# Fitting a minibinder to a ribonuclease P protein

A surface that mixes positive charge with exposed hydrophobic groups poses a double problem: a binder must cover the greasy patches while compensating the polar groups that it takes out of water. The target here, the ribonuclease P protein component from Chitinophagaceae, presented such a surface to a 71-residue minibinder.

Target sequence: MAKPFGLGKKEKLKSRKQIDTLFASGKSFTVFPIRVTYRFVSSADEHHAQIGVTVSKRYFKKAVDRNKVKRLLREAYRLQKAELAGQLQQSKLKAYLFFIYTDKTIASFDVFKTAMSACLRKLQNKLATVHEDTV

Starting binder sequence: GMWEFDNADDALEYLATSLADELEEMKANGEDMSELFSRALYELGNMVKDLDIDPKEFVKYSKMLSDVVFN

Predicted structure:
Amino acid sequence: MAKPFGLGKKEKLKSRKQIDTLFASGKSFTVFPIRVTYRFVSSADEHHAQIGVTVSKRYFKKAVDRNKVKRLLREAYRLQKAELAGQLQQSKLKAYLFFIYTDKTIASFDVFKTAMSACLRKLQNKLATVHEDTV
Amino acid sequence: GMWEFDNADDALEYLATSLADELEEMKANGEDMSELFSRALYELGNMVKDLDIDPKEFVKYSKMLSDVVFN
């Protein structure tokens, strides 16, 4: 299965609108060393998370180190996302999630997994309250 | 799905330039830009805060958006 190297015009517009929604109306919290910005939106037919992972150039000047941090964030999320994904399906919601690594050095993967687990648990609790406010 | 950015500053640049492009389009169409401009400044500020970006980047992109609207 081939993967595009960049975003086409249509995907860029869709991605921009999603990021726009996230930062216009999203909320954030931190479980060190991970910060999460999130927004849940009602959806007629797509009930899943759209995510981003990133890290600051301020603390990680080499691209190889930034890529390692992003890979650790993605893997920690991938291994533990199933419960949130099921909850989004049941609640008929879409989630926009942005994870940023906030430490100056690369922690062990166990640290990433533990912090991500706590982030996802908090998101699940917040999703339960958002369900009360949606159509 | 997943958004792909090398770093936080690139994500900010992506949002800022995309918002500038939309403002340019509205300007060309004679549309009122004030709501989008106000929301764009708010979003950029939130992104700078949430992604731990140097506040000078907010100033940089705020000037860029202002130039579109007022020049």

All structures and binding outcomes here were computed, and none was backed by experiment.

In the starting design, the binder's N-terminal loop formed backbone hydrogen bonds with target I51 and T54, while binder W3 and F5 lay against target I19 and F98. The binder's first helix passed target R16, and its second helix brought M47 and L51 onto target F23. Each trial mutated the best design so far and was compared with it.

## Trial 1: F5W

Our model estimated that F5W greatly diminished binding. Binder F5 had rested on target I19 and F98, with its backbone hydrogen-bonded to target K70. The variant could not be placed reliably on the target. Tryptophan preserved aromatic character, so the likely difficulty was the size or shape of its ring system.

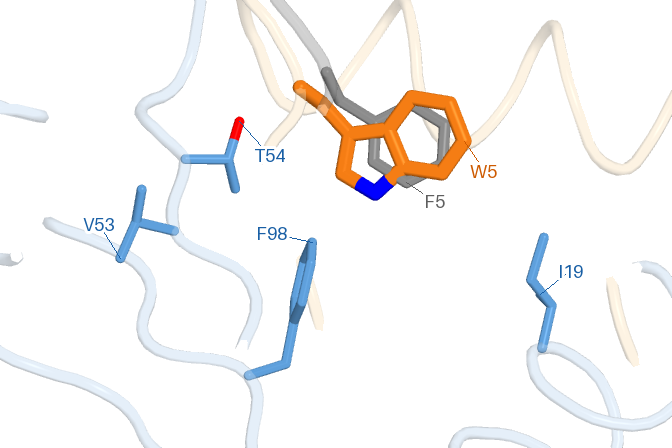
Binder mutation F5W with target I19, V53, T54 and F98, showing the old side chain in gray, the new one in orange and target residues in blue. The close-ups each come from a single predicted structure, whose polar contacts are dashed; the description keeps to bonds found in a majority of the models.

## Trial 2: A8H

The binder was altered by A8H, and its predicted grip was greatly loosened. Binder A8, at the start of the first helix, had made backbone hydrogen bonds to target T54 and V55. No dependable complex emerged with histidine. A ring in place of a methyl group may have prevented the close approach that those bonds required.

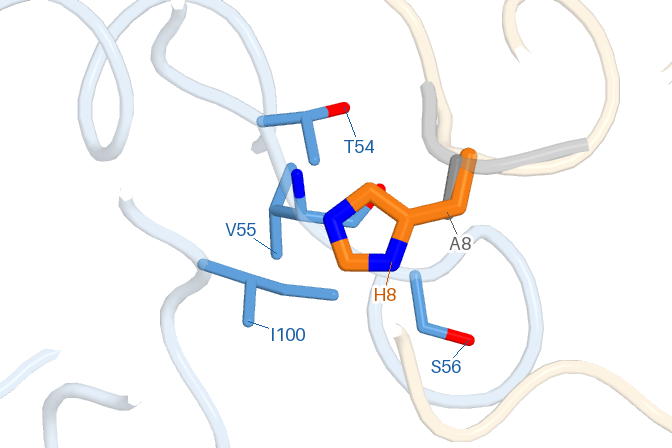
A8H, laid onto the earlier design's pose, with target T54, V55, S56 and I100.

## Trial 3: A8K

A8K was a large predicted loss for binding. Where alanine had sat against target T54 and V55, lysine left the binding arrangement uncertain. Positive charge could have been unwelcome on this basic surface, but crowding was the simpler explanation for both lysine and histidine.

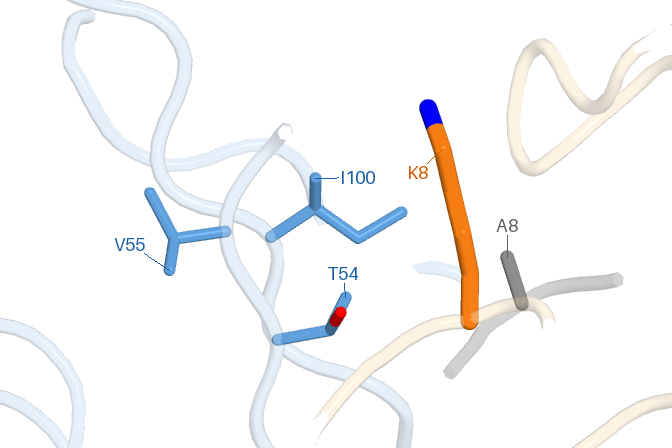
A8K with target T54, V55 and I100.

## Trial 4: S18N/D50F

The computed effect of S18N/D50F on binding, judged against the best design so far, was a large reduction. Binder S18 had touched target R16, and binder D50 had hydrogen-bonded to target S28 and T37. The variant had no trustworthy placement. A phenyl ring could not supply those hydrogen bonds, although the pairing prevented blaming either mutation alone.

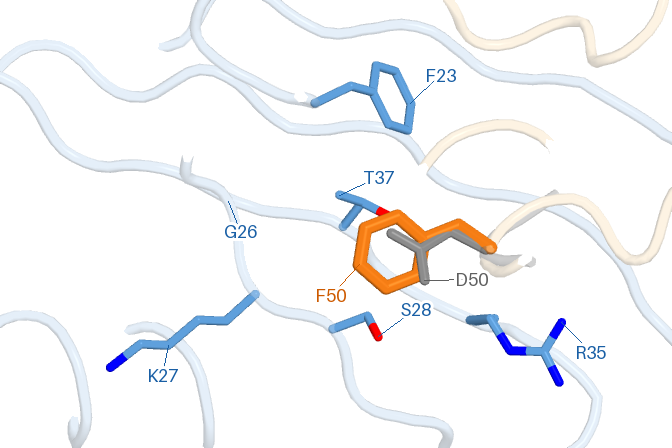
D50F, laid onto the earlier design's pose, with target F23, S28, R35 and T37.

## Trial 5: D9E

Our model estimated that D9E boosted binding. Binder D9 had lacked any lasting contact, whereas E9 lay against target S56 and K57, hydrogen-bonding to S56 and to the backbone of K57. Binder A8 also gained contact with target S56. The extra methylene apparently let the same charge reach polar partners. D9E was carried forward.

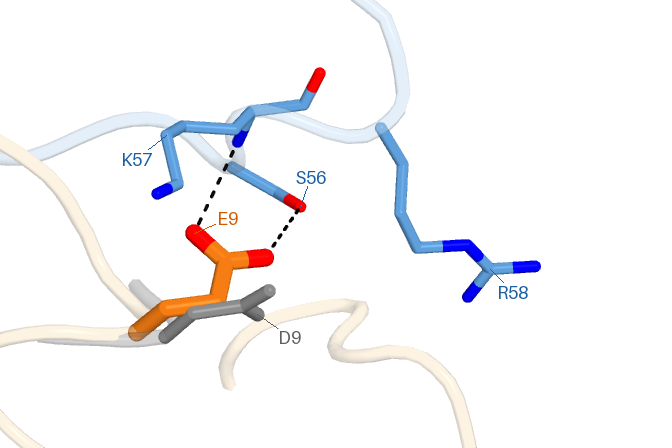
D9E with target S56, K57 and R58.

## Trial 6: L19Y

The binder was altered by L19Y, which greatly loosened its modelled grip. Binder L19, in the first helix, had made no persistent contact with the target, and the tyrosine variant yielded no reliable complex. The contacts did not explain this result.

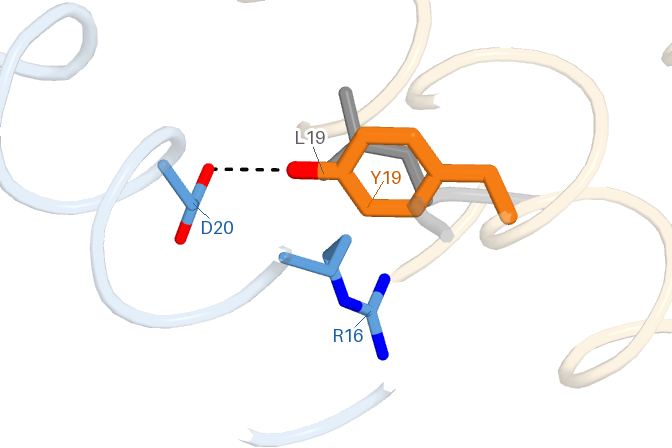
L19Y with target R16 and D20.

## Trial 7: L15E/L51T

L15E/L51T was a large loss for predicted binding. Binder L15 had contacted target I19 and D20, while binder L51 had covered target F23, F98 and I100. The variant's position on the target was unresolved. Exchanging these leucines for a charged and a small polar residue probably removed hydrophobic cover, though their separate costs remained unknown.

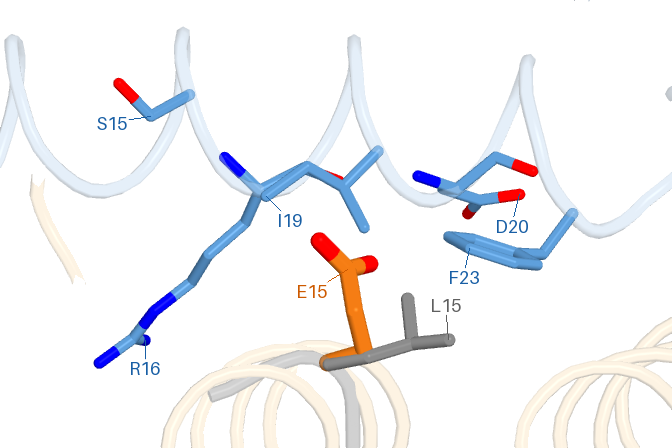
L15E, laid onto the earlier design's pose, with target R16, I19, D20 and F23.

## Trial 8: E22H

The predicted effect of E22H on binding was a reduction. Binder E22 had paired with target R16 at the start, but in this comparison neither glutamate nor histidine held a stable contact. Elsewhere, binder D50 gained a salt bridge to target R35, binder R39 lost its bridge to target D20, and binder E43 lost its like-charge contact with that same aspartate. These mixed shifts offered no clear cause, though losing negative charge near a basic target may have mattered.

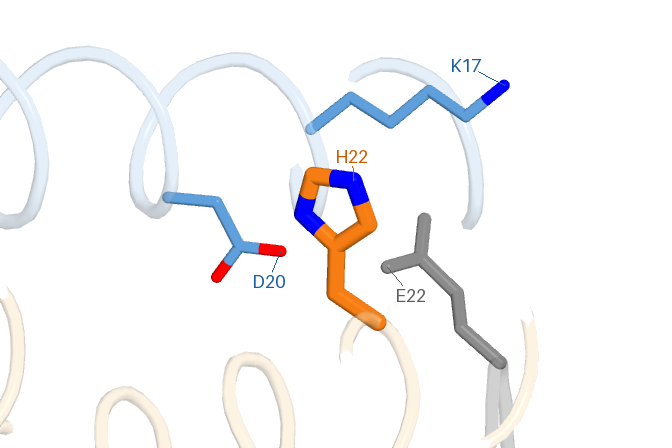
E22H with target K17 and D20.

## Trial 9: F5I

Our model estimated that F5I sharply diminished binding. Phenylalanine had fitted against target I19 and F98, but isoleucine gave no credible docking. Together with F5W, this suggested that hydrophobicity was insufficient and that the site preferred a flat ring of phenylalanine's size.

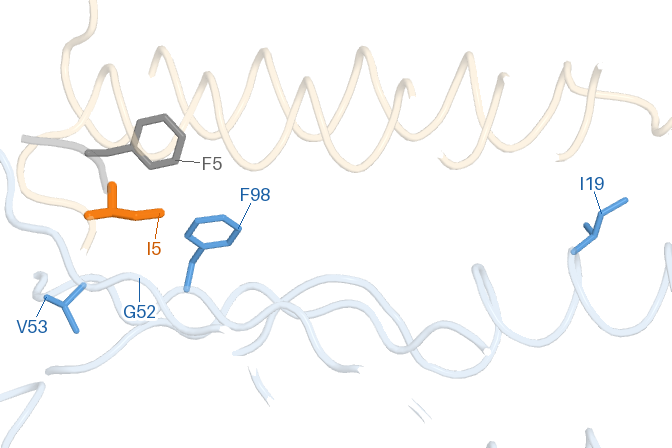
F5I with target I19, G52, V53 and F98.

## Trial 10: Y14F/E43V

The binder was altered by Y14F/E43V, and its predicted grip was thereby tightened. Binder F14 gave up tyrosine's hydrogen bonds to the backbone of target K12 and R16, yet still lay along target K12, S15, R16 and I19.

Binder E43 had placed a negative charge beside target D20. Valine kept contact with target D20 and A24 and added target F23, while binder Y42 also met target A24. Relief of charge repulsion was a plausible contribution, but neither mutation was tested alone. Both were carried forward.

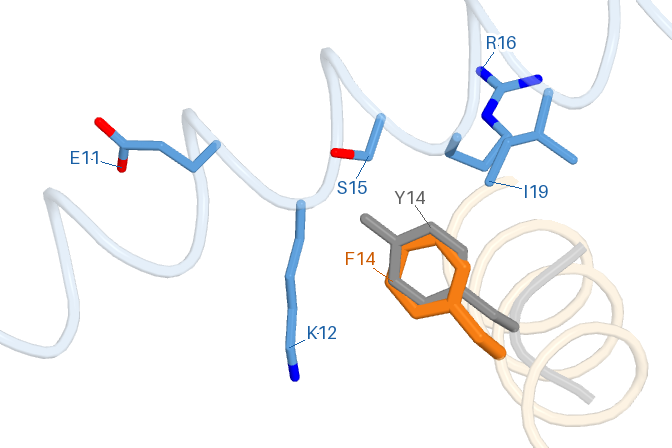
Y14F with target K12, S15, R16 and I19.

## Trial 11: A11G

A11G was a predicted loss for binding. Binder A11 had only grazed target F98, and glycine made no lasting contact. Binder W3 gained contact with target G52, but binder N7 lost its backbone hydrogen bond to target T54. Removing the methyl group may have left a gap or made the first helix more flexible.

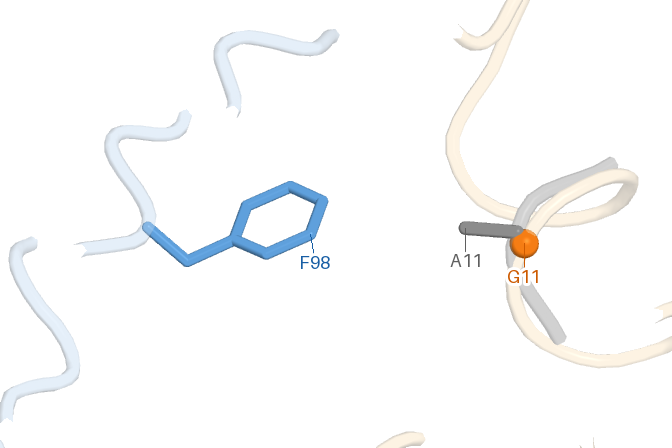
A11G with target F98.

## Trial 12: A11Q

Against the best design so far, the computed effect of A11Q on binding was a large reduction. Alanine's light touch on target F98 gave way to a complex that could not be modelled with confidence. With glycine also disfavored, this position seemed to suit a small, helix-supporting side chain, leaving little room for a long polar one.

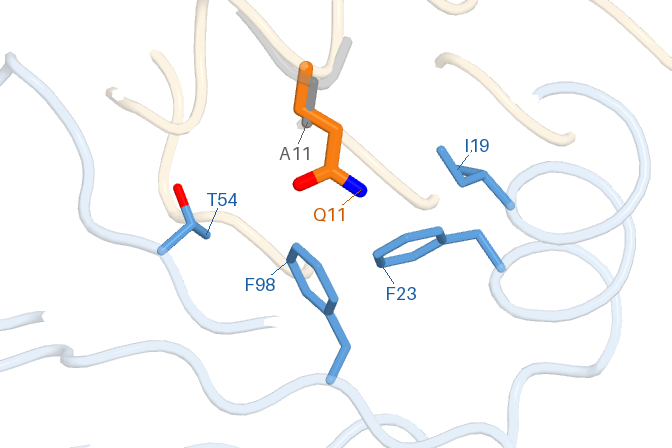
A11Q with target I19, F23, T54 and F98.

## Trial 13: G1Y/W3H

Our model estimated that G1Y/W3H greatly diminished binding. Binder W3 had nestled among target Q18, I19, L22, Q50, I51, Y96 and F98, hydrogen-bonding to Q18. Histidine touched target L7 instead, and binder Y1 merely brushed target Q50 and I51. Both positions lost their backbone hydrogen bonds to target I51.

Binder M2 took up such a bond but left target R74, while binder F5 lost target F98 and binder N7 lost its bond to target T54. The loop appeared to have slipped, perhaps for want of the large indole, although G1Y could also have contributed.

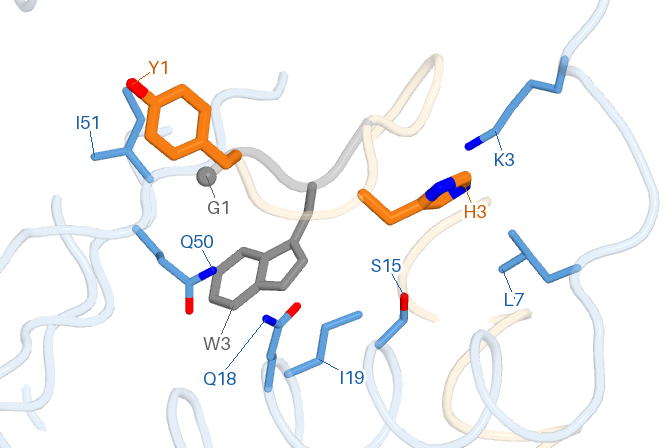
G1Y/W3H with target L7, Q18, I19, Q50 and I51.

## Trial 14: D50E

The binder was altered by D50E, which tightened its modelled grip. Binder D50 had touched target F23 and made a backbone hydrogen bond to target R35. Glutamate retained both, adding a salt bridge with target R35 and a hydrogen bond to target S28. As at binder position 9, a longer acid seemed to reach its partners more easily. D50E was carried forward.

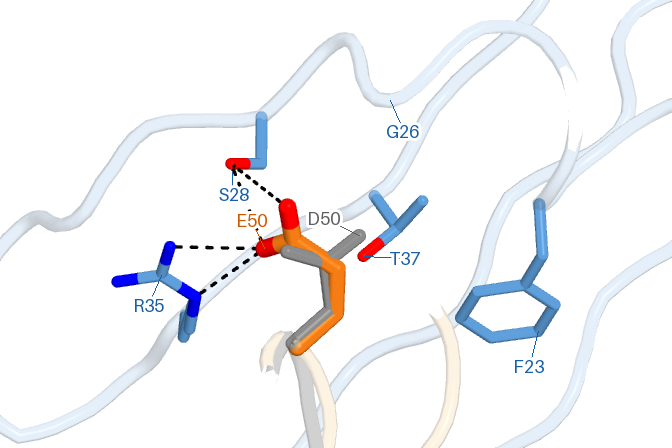
D50E with target F23, S28, R35 and T37.

## Trial 15: N7Y/D52L

N7Y/D52L was predicted to be roughly binding-neutral. Binder Y7 stayed against target K57 and exchanged a backbone hydrogen bond to target T54 for contact and a hydrogen bond with target R66. Binder L52 surrendered aspartate's salt bridge to target R58, but reached target Y59 and T102 and added a backbone bond to target S56. Nearby, binder D6 gained a salt bridge to target K70, and binder A8 lost contact with target S56. Gains and losses may have cancelled, and neither mutation was kept.

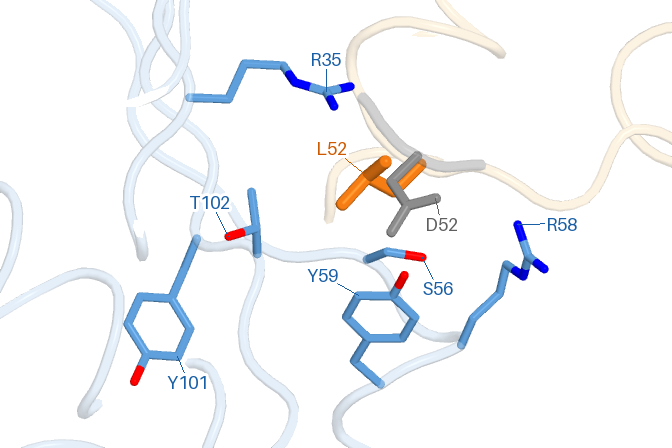
D52L with target S56, R58, Y59 and T102.

## Trial 16: N7S/L19Y

The predicted effect of N7S/L19Y on binding was a large improvement. Binder S7 preserved asparagine's backbone bond to target T54 and its contact with target K57. Binder L19 had by now come against target R16, and tyrosine kept that contact while hydrogen-bonding to target D20. Binder S18 gained hydrogen bonds to target R16 and binder E4 a salt bridge to target R74, although binder F14 lost contact with target I19.

L19Y alone had fared far worse in trial 6, so its effect apparently depended on N7S, on the mutations accepted in between, or on both. N7S and L19Y were carried forward together.

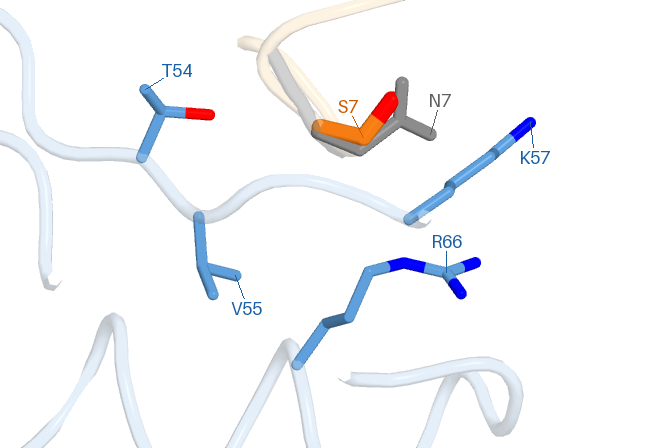
N7S with target T54, V55, K57 and R66.

## Trial 17: E9L/L15F

Our model estimated that E9L/L15F greatly diminished binding. Binder L9 lost all of glutamate's contacts with target S56 and K57. Binder F15 remained on target R16 and I19 and added target D20. Binder F14 regained target I19 and binder Y42 bonded to the backbone of target A24, but binder A8 left target S56 and binder S18 lost its hydrogen bonds to target R16. Lost polar interactions probably outweighed the additions, though neither mutation was isolated.

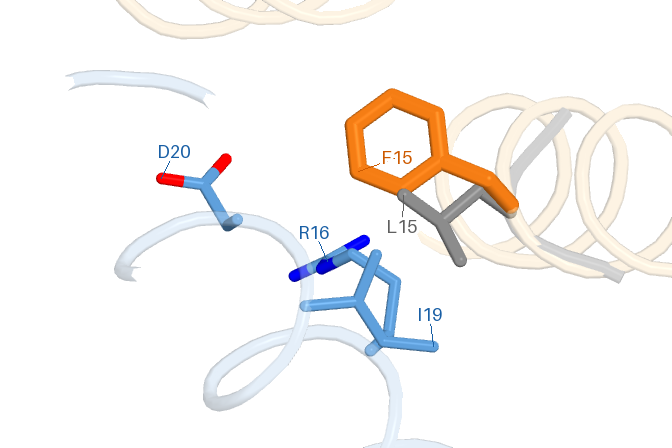
L15F with target R16, I19 and D20.

## The final design: N7S/D9E/Y14F/L19Y/E43V/D50E

The best design overall came from trial 16. Its interface was modelled with confidence, and its predicted binding was far better than that of the start.

Final binder sequence: GMWEFDSAEDALEFLATSYADELEEMKANGEDMSELFSRALYVLGNMVKELDIDPKEFVKYSKMLSDVVFN

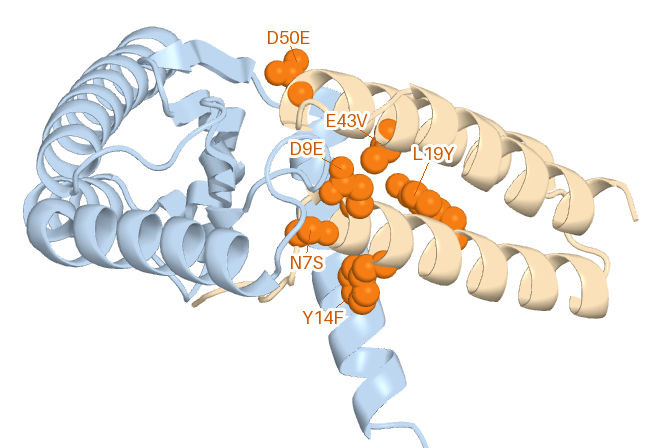
The whole final complex, with the target in pale blue, the binder in pale orange and side chains that differ from the start as orange spheres.

## What this target wants from a binder

The predictions favored a hydrophobic center, with binder W3 and F5 against target I19 and F98, binder L15 on target I19, and binder M47 and L51 on target F23. Phenylalanine was preferred at binder position 5, while support for W3, L15 and L51 came from paired mutations, and M47 was never varied. Alanine was favored at binder positions 8 and 11, where space appeared limited.

Around that center, the predictions favored glutamate at binder position 9 to reach target S56 and K57, at position 50 to reach target S28 and R35, and at position 22 near target R16. Binder F14 with V43, and S7 with Y19, were favored as pairs.

The changes to avoid, on these predictions, were reshaping the binder's aromatic anchors, enlarging its A8 or A11, putting glycine at position 11, making its central leucines polar, and trading its hydrogen-bonding acids for hydrophobic residues. The predictions also cautioned against judging a mutation in only one background, since L19Y appeared in both a large loss and a large gain.